# Side-chain substitutions in a nanobody against a BolA-like protein

A tyrosine projects from a helix of the BolA-like protein of Hypocreomycetidae, offering a binder both an aromatic face and a hydroxyl group. A nanobody of 123 residues is modelled against this site. Every binding effect described here is a prediction drawn from computed structures, and neither has been measured.

Target sequence: MSSTSATPLEDAIRAKLTAALSPITLEIYNDSHLHSHHKAMQGVTSKETHFRLVIISDSFAAKMQPARHRMIYALLRDEMAQEGGIHALQLRTLTPDEEKRQQKKKAAEAAAKEAAKETEKAESKTEPTEA

Starting nanobody: EVKLVESGGGLVQPGGSLRLSCAASGGIFSDYYMGWYRQTPGKQRDLVADINPGGGTNYGDSVKGRFTISRDNTKNTVYLQMNSLKPEDTAVYYCARPAEPFTMFRPGVPLYWGQGTQVTVSS

Predicted starting complex, target first:
Amino acid sequence: MSSTSATPLEDAIRAKLTAALSPITLEIYNDSHLHSHHKAMQGVTSKETHFRLVIISDSFAAKMQPARHRMIYALLRDEMAQEGGIHALQLRTLTPDEEKRQQKKKAAEAAAKEAAKETEKAESKTEPTEA
Amino acid sequence: EVKLVESGGGLVQPGGSLRLSCAASGGIFSDYYMGWYRQTPGKQRDLVADINPGGGTNYGDSVKGRFTISRDNTKNTVYLQMNSLKPEDTAVYYCARPAEPFTMFRPGVPLYWGQGTQVTVSS
């Protein structure tokens, strides 16, 4: 029945990255609508041109960010080169350990921001003291 | 350390052709989106064309079908072939590259620029 996908490029991204990287997390966001104001994109609807990917995989171990991104761009070369295909990829590539460290860092930053807010609030209550 | 050097500009009659080149250094060239902008006096720089690391291209509406961006990763060079030139194509053309690899052109992205090359289309 619905054999033709409405999102053929997203489907290709999912299939290729799943097969190559066995990611524990693969989030695919089509951001093409956020770029419709770009002059080259005017009058284009339902196009799959701009993607933001979050990929968490052990396959990234011991690789620096440029090497990880090069892997993704190589896997999707045909989709990036073809007419009407993927124009732009924004990538967030992590190992599971790196994700855990990032989440811990964000939690610590949030806690520090909360503590700074409480200190500022306490200081404003005691200052100024009109002798 | 990052250096972008444009060449190939000049004076040409309407309907003529020019090929711009931009030699790039700094980083692994094949990891970068590369682009051409143009600017007329008193106006902001406009993106004319860009090319992703995989070779896919994107063009402004006013140049689509007439201009072709390409890259040669063995020479660290990006090209803009400009055909069917019109007087409104008269501008300084700038090669541009994002500061970070694998980063697309979009508002707010830090860019490196060449010094520009003048293209004048006039009879």

Numbering runs sequentially along each chain, without an antibody scheme. Initially, binder Tyr33, Pro53 and Phe102 gather around target Tyr73, while binder Asp50 and Asn58 meet target His87. Each step substitutes binder residues in the template, the best design so far, within its binding loops CDR1, CDR2 and CDR3.

## 1. Asn52→His and Met104→Phe

In CDR2, Asn52 rests against target Met80 and hydrogen-bonds to its backbone; in CDR3, Met104 lies on target His50 and Ala88. Given these substitutions, predicted binding rises, and the variant becomes the template.

His52 keeps those contacts, adding a hydrogen bond to the backbone of target Ile86 and packing against His87. Phe104 extends its reach to target His35, Leu89 and Gln90, although binder Tyr33 loses its bond to the target His87 backbone. A broad ring may cover the strands better, but neither substitution is isolated.

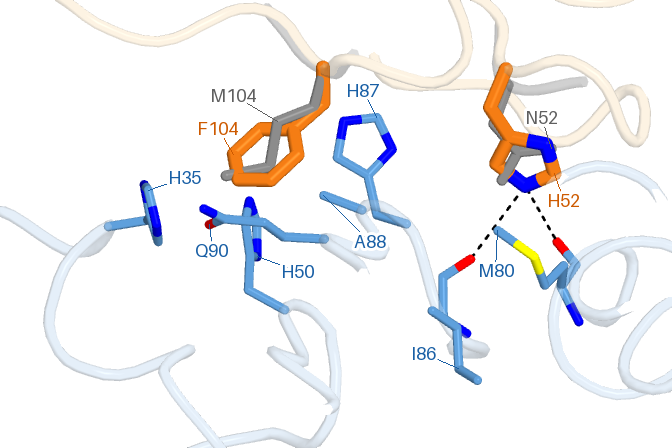
Met104→Phe and Asn52→His, with old side chains gray, new ones orange and target residues, including His50, Met80 and His87, blue. Each close-up shows one of several predicted models, with close polar atoms joined by dashes; the discussion ignores those that don't recur across predictions.

## 2. His52→Gln and Phe104→Tyr

His52 bonds to the target backbone at Met80 and Ile86, and Phe104 covers the strands around target Ala88. The predicted binding call is much weakened relative to the template. No reliable pose emerges. Flexible glutamine may hold the backbone bonds poorly, though this step cannot separate the two changes.

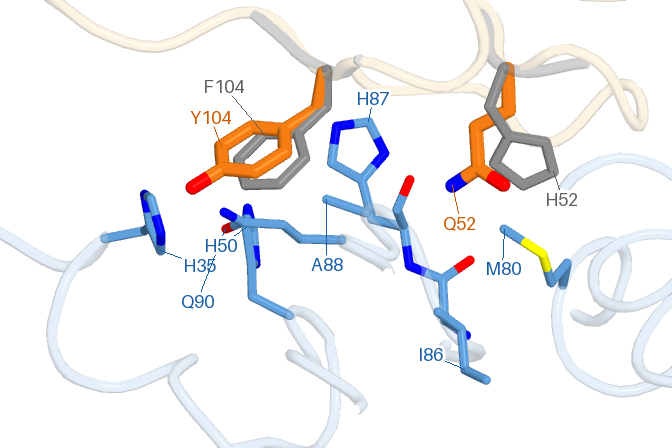
Phe104→Tyr and His52→Gln with target His50, Met80, Ile86 and Ala88.

## 3. Gly56→Trp and Asn58→Thr

In CDR2, Gly56 grazes target Met80 and Asn58 leans on target His87. The thing to know about this pair is that it greatly weakens the modelled interaction. The binder's placement becomes uncertain, perhaps because tryptophan needs room that glycine does not.

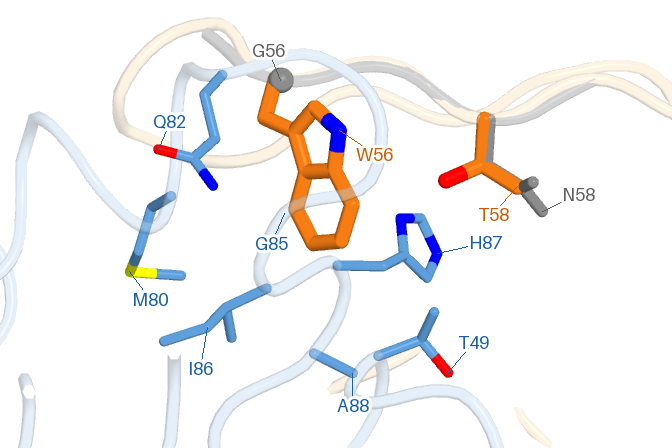
Gly56→Trp and Asn58→Thr with target Met80, Ile86 and His87.

## 4. Pro53→Leu and Thr57→Ser

Pro53 of CDR2 sits against target Tyr73, whereas Thr57 only brushes target His87. Against this target, the variant is predicted to be a far worse binder than the template. It has no dependable pose; losing proline's rigid ring may loosen the loop.

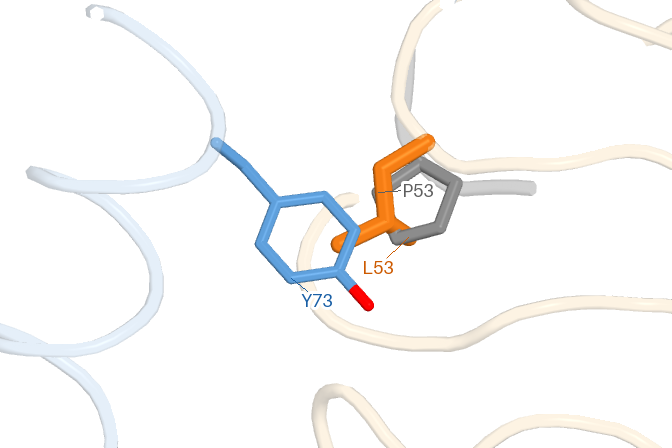
Pro53→Leu with target Tyr73.

## 5. Asp50→Asn and Pro101→Asp

Asp50 of CDR2 and Pro101 of CDR3 make marginal contact with target His87 and Pro66, respectively. By the model's reckoning, the variant is a far weaker binder than the template. No convincing complex forms, and such slight contacts do not explain so large a loss.

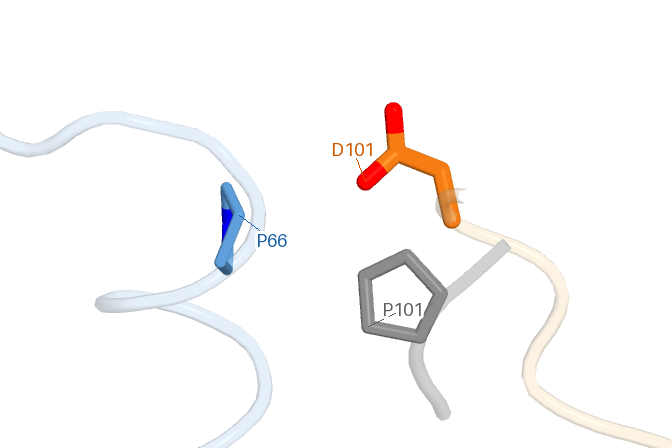
Pro101→Asp with target Pro66.

## 6. Asp31→Met, Pro53→Trp and Arg106→Thr

Asp31 of CDR1 forms a salt bridge with target Arg70, Pro53 meets target Tyr73, and Arg106 of CDR3 lies against target His35. With these substitutions, computed binding drops sharply. The pose is unresolved. Methionine cannot supply the charge pairing, and tryptophan may crowd the helix; either could contribute.

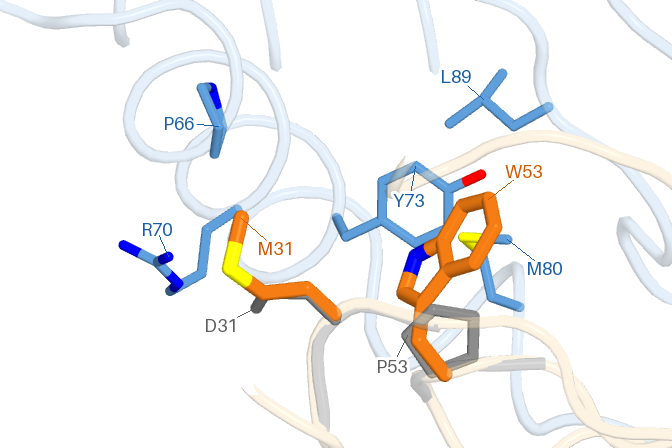
Pro53→Trp and Asp31→Met with target Arg70 and Tyr73.

## 7. Tyr33→Asn, Asp50→Ile and Phe104→Ser

Tyr33 of CDR1 packs against target Tyr73 and Ala88, hydrogen-bonding to the former and to the target Leu89 backbone. Asp50 skims target His87, and Phe104 covers the strands. The prediction is for greatly weakened binding relative to the template. No trustworthy arrangement is found, plausibly because the smaller side chains give up so much aromatic packing.

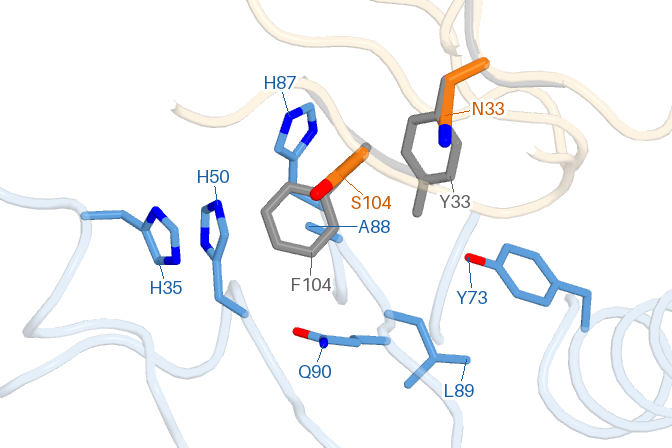
Phe104→Ser and Tyr33→Asn with target His50, Tyr73, Ala88 and Leu89.

## 8. His52→Asp and Asn58→Ile

His52 bonds to the backbone of target Met80 and Ile86 and, like Asn58, touches target His87. Together, these substitutions severely weaken the predicted interaction.

The binder adopts a different pose, in which Asp52 packs against and hydrogen-bonds to target His69 and Tyr73, while Ile58 finds no stable partner. Charged aspartate cannot donate side-chain hydrogen bonds to backbone carbonyls, which may disfavor the original placement.

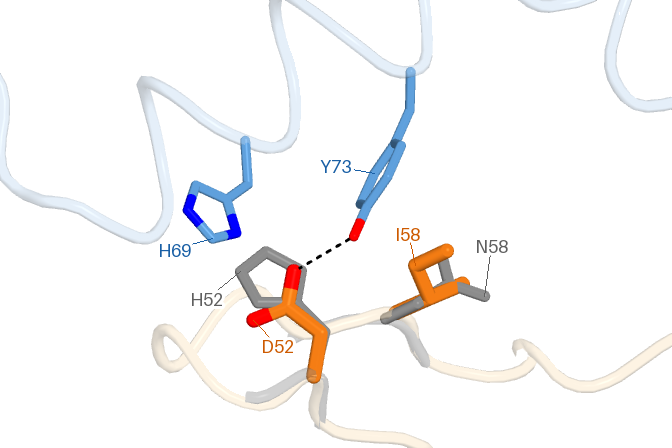
His52→Asp and Asn58→Ile with target His69 and Tyr73.

## 9. His52→Ile, Phe102→Tyr and Phe104→Ile

Phe102 of CDR3 nestles among target Pro66, His69, Arg70 and Tyr73, while His52 holds the target backbone and Phe104 the strands. The variant is expected to bind far worse than the template. It cannot be placed with confidence. The isoleucines remove hydrogen bonding at one position and a flat ring at the other, which may suffice whatever Tyr102 does.

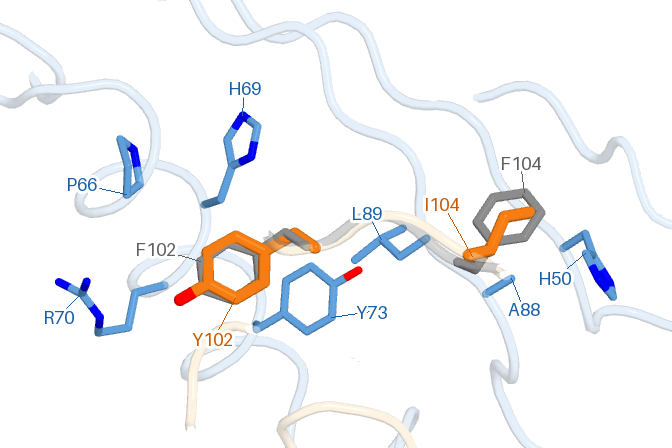
Phe102→Tyr and Phe104→Ile with target His50, His69, Tyr73 and Ala88.

## 10. His52→Asn, Asn58→Lys and Phe104→Tyr

His52 engages target Met80, Ile86 and His87, Asn58 also meets that histidine, and Phe104 spans target His35 and the strands. By the model's reckoning, this variant is a far stronger binder, and it becomes the template.

The restored Asn52 bonds to the backbone of target Met80, Ile86 and His87, and binder Gly56 gains a backbone-to-backbone bond with target Met80. Lys58 lies against target His87, and Tyr104 against target His50, Ala88 and Leu89. A better-seated CDR2 may explain the gain, though no single substitution can be credited. Since Tyr104 is accommodated here, Gln52 becomes the likelier cause of the loss in step 2.

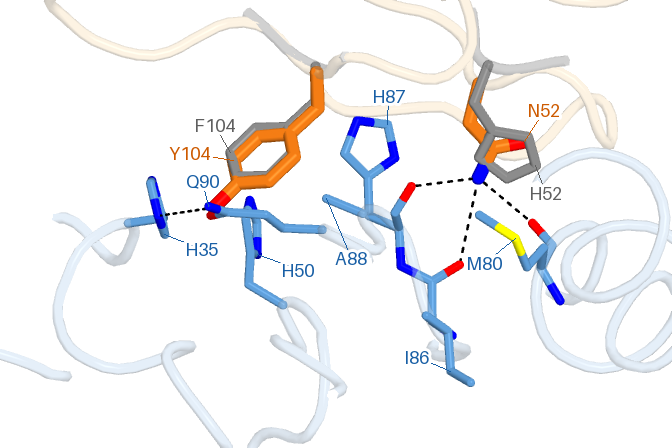
Phe104→Tyr and His52→Asn with target His50, Met80, Ile86 and His87.

## 11. Tyr33→Ile and Gly54→Ala

Tyr33 bridges target Tyr73, Ala88 and Leu89, while Gly54 of CDR2 scarcely reaches target Ala81. Given this pair, predicted binding falls steeply. No clear pose remains. Isoleucine lacks the ring and hydroxyl, a plausible cause, although alanine might also strain the loop.

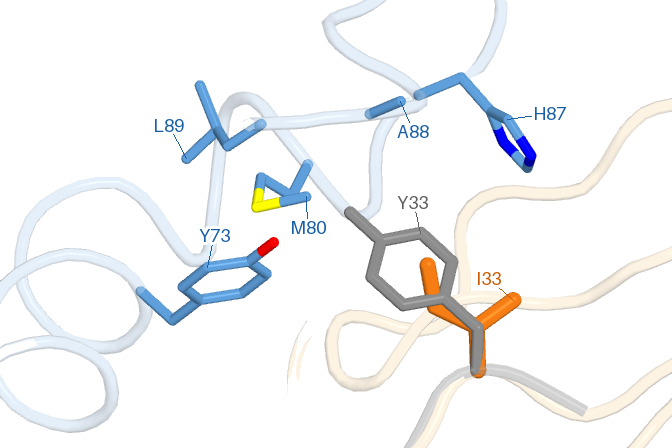
Tyr33→Ile with target Tyr73, Ala88 and Leu89.

## 12. Tyr33→Phe, Gly56→Phe and Arg106→Ser

Tyr33 hydrogen-bonds to target Tyr73 and Leu89, Gly56 bonds to target Met80, and Arg106 now only grazes target Gln90. The computed verdict is much weaker binding than the template's. The geometry is uncertain, but losing the tyrosine hydroxyl and burdening the glycine position could each disrupt hydrogen bonds.

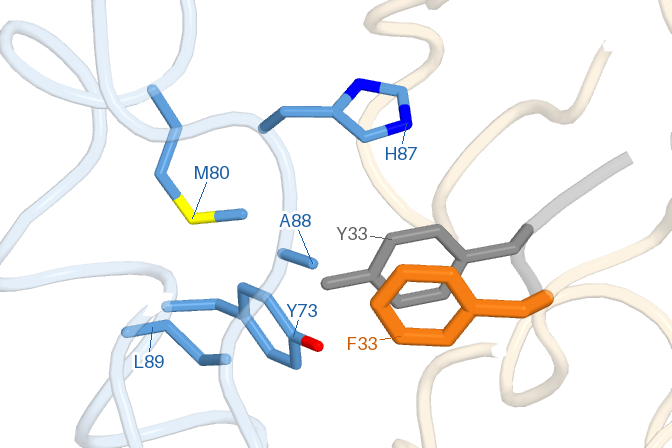
Tyr33→Phe with target Tyr73, Met80 and Leu89.

## 13. Asn52→Phe, Gly56→Trp and Phe102→Tyr

Asn52 and Gly56 both bond to the target Met80 backbone, and Phe102 rests on the helix bearing target Tyr73. What matters about this combination is that it greatly weakens the predicted interaction. No settled pose is obtained, possibly because bulky rings keep CDR2 from approaching the target backbone.

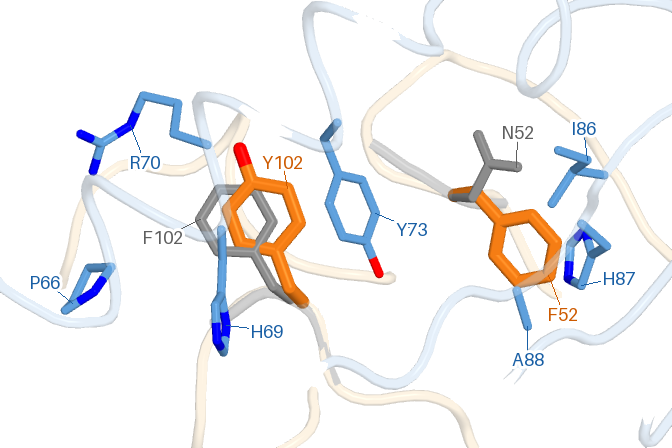
Phe102→Tyr and Asn52→Phe with target His69, Tyr73, Ile86 and His87.

## 14. Tyr33→Thr and Phe102→Trp

Tyr33 and Phe102 both press against target Tyr73. Toward this target, the variant is modelled as a far poorer binder than the template. Its orientation is undetermined. Threonine may be too short to replace tyrosine, and tryptophan too large for the helical patch.

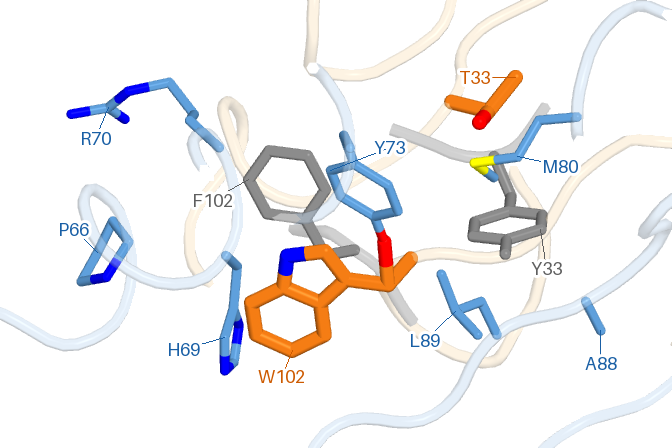
Phe102→Trp and Tyr33→Thr with target Pro66, Tyr73 and Leu89.

## 15. Tyr33→Arg, Asp50→Asn and Phe102→Glu

Tyr33 and Phe102 adjoin target Tyr73, and in this template Asp50 hydrogen-bonds to target His87. The model rates the variant a far weaker binder. No credible pose results; burying charged groups where rings once packed is probably costly.

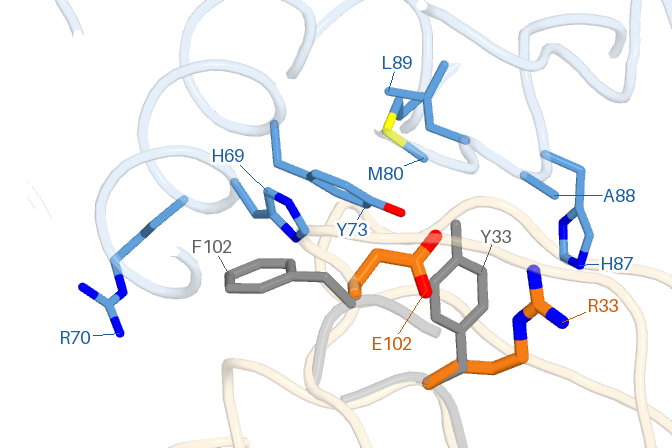
Tyr33→Arg and Phe102→Glu with target Arg70, Tyr73 and His87.

## 16. Asp50→Glu, Gly56→Leu and Phe102→His

Asp50 bonds to target His87, Gly56 to target Met80, and Phe102 covers the helical patch. With these substitutions, expected binding drops far below the template's. The complex is poorly defined. Longer side chains may displace CDR2, and polar histidine may pack less well than phenylalanine.

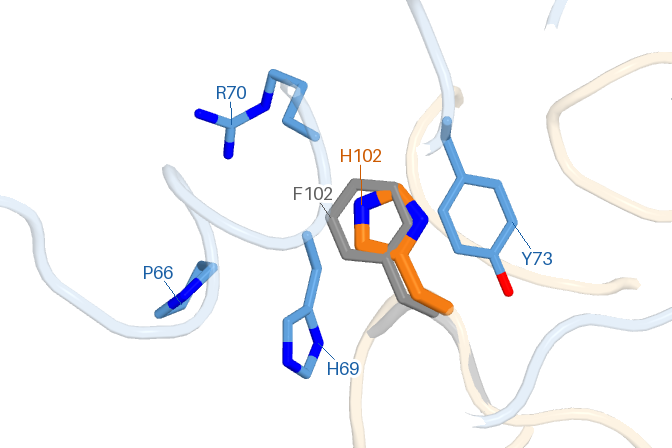
Phe102→His with target Pro66, His69, Arg70 and Tyr73.

## What the predictions favor

The best design comes from step 10, with a confidently modelled interface and far better predicted binding than the start. Because position 52 returns to asparagine, its net substitutions are Asn58→Lys and Met104→Tyr.

Final nanobody: EVKLVESGGGLVQPGGSLRLSCAASGGIFSDYYMGWYRQTPGKQRDLVADINPGGGTKYGDSVKGRFTISRDNTKNTVYLQMNSLKPEDTAVYYCARPAEPFTYFRPGVPLYWGQGTQVTVSS

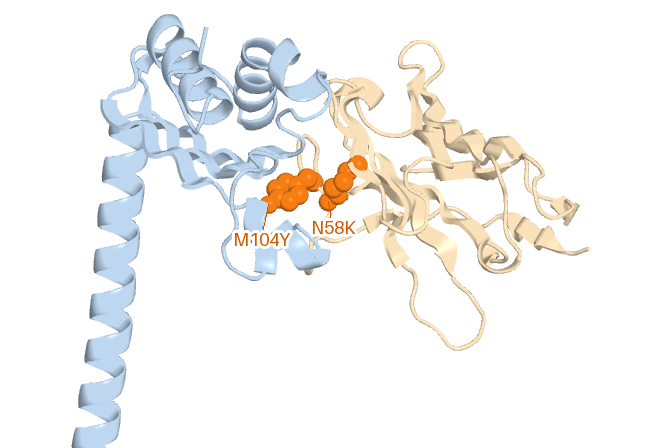
The whole final complex, with the target pale blue, the binder pale orange and side chains that differ from the start as orange spheres.

The predictions favor a binder that surrounds target Tyr73 with rings: Tyr33 with its hydrogen-bonding hydroxyl, compact Pro53 and nonpolar Phe102. Nearby, acidic binder Asp31 pairs with target Arg70. Both improved designs place an aromatic residue at binder position 104, over target His50, Ala88 and Leu89.

In CDR2, they favor a compact hydrogen-bond donor at position 52, asparagine or histidine, and glycine at 56, both close to the target backbone at Met80. Binder Asp50 and Lys58 engage target His87.

They disfavor designs that add bulk at binder positions 53 or 56, remove the donor at 52, or replace Tyr33, Asp50 or Phe102. Because every step combines substitutions, these preferences remain inferences about individual positions.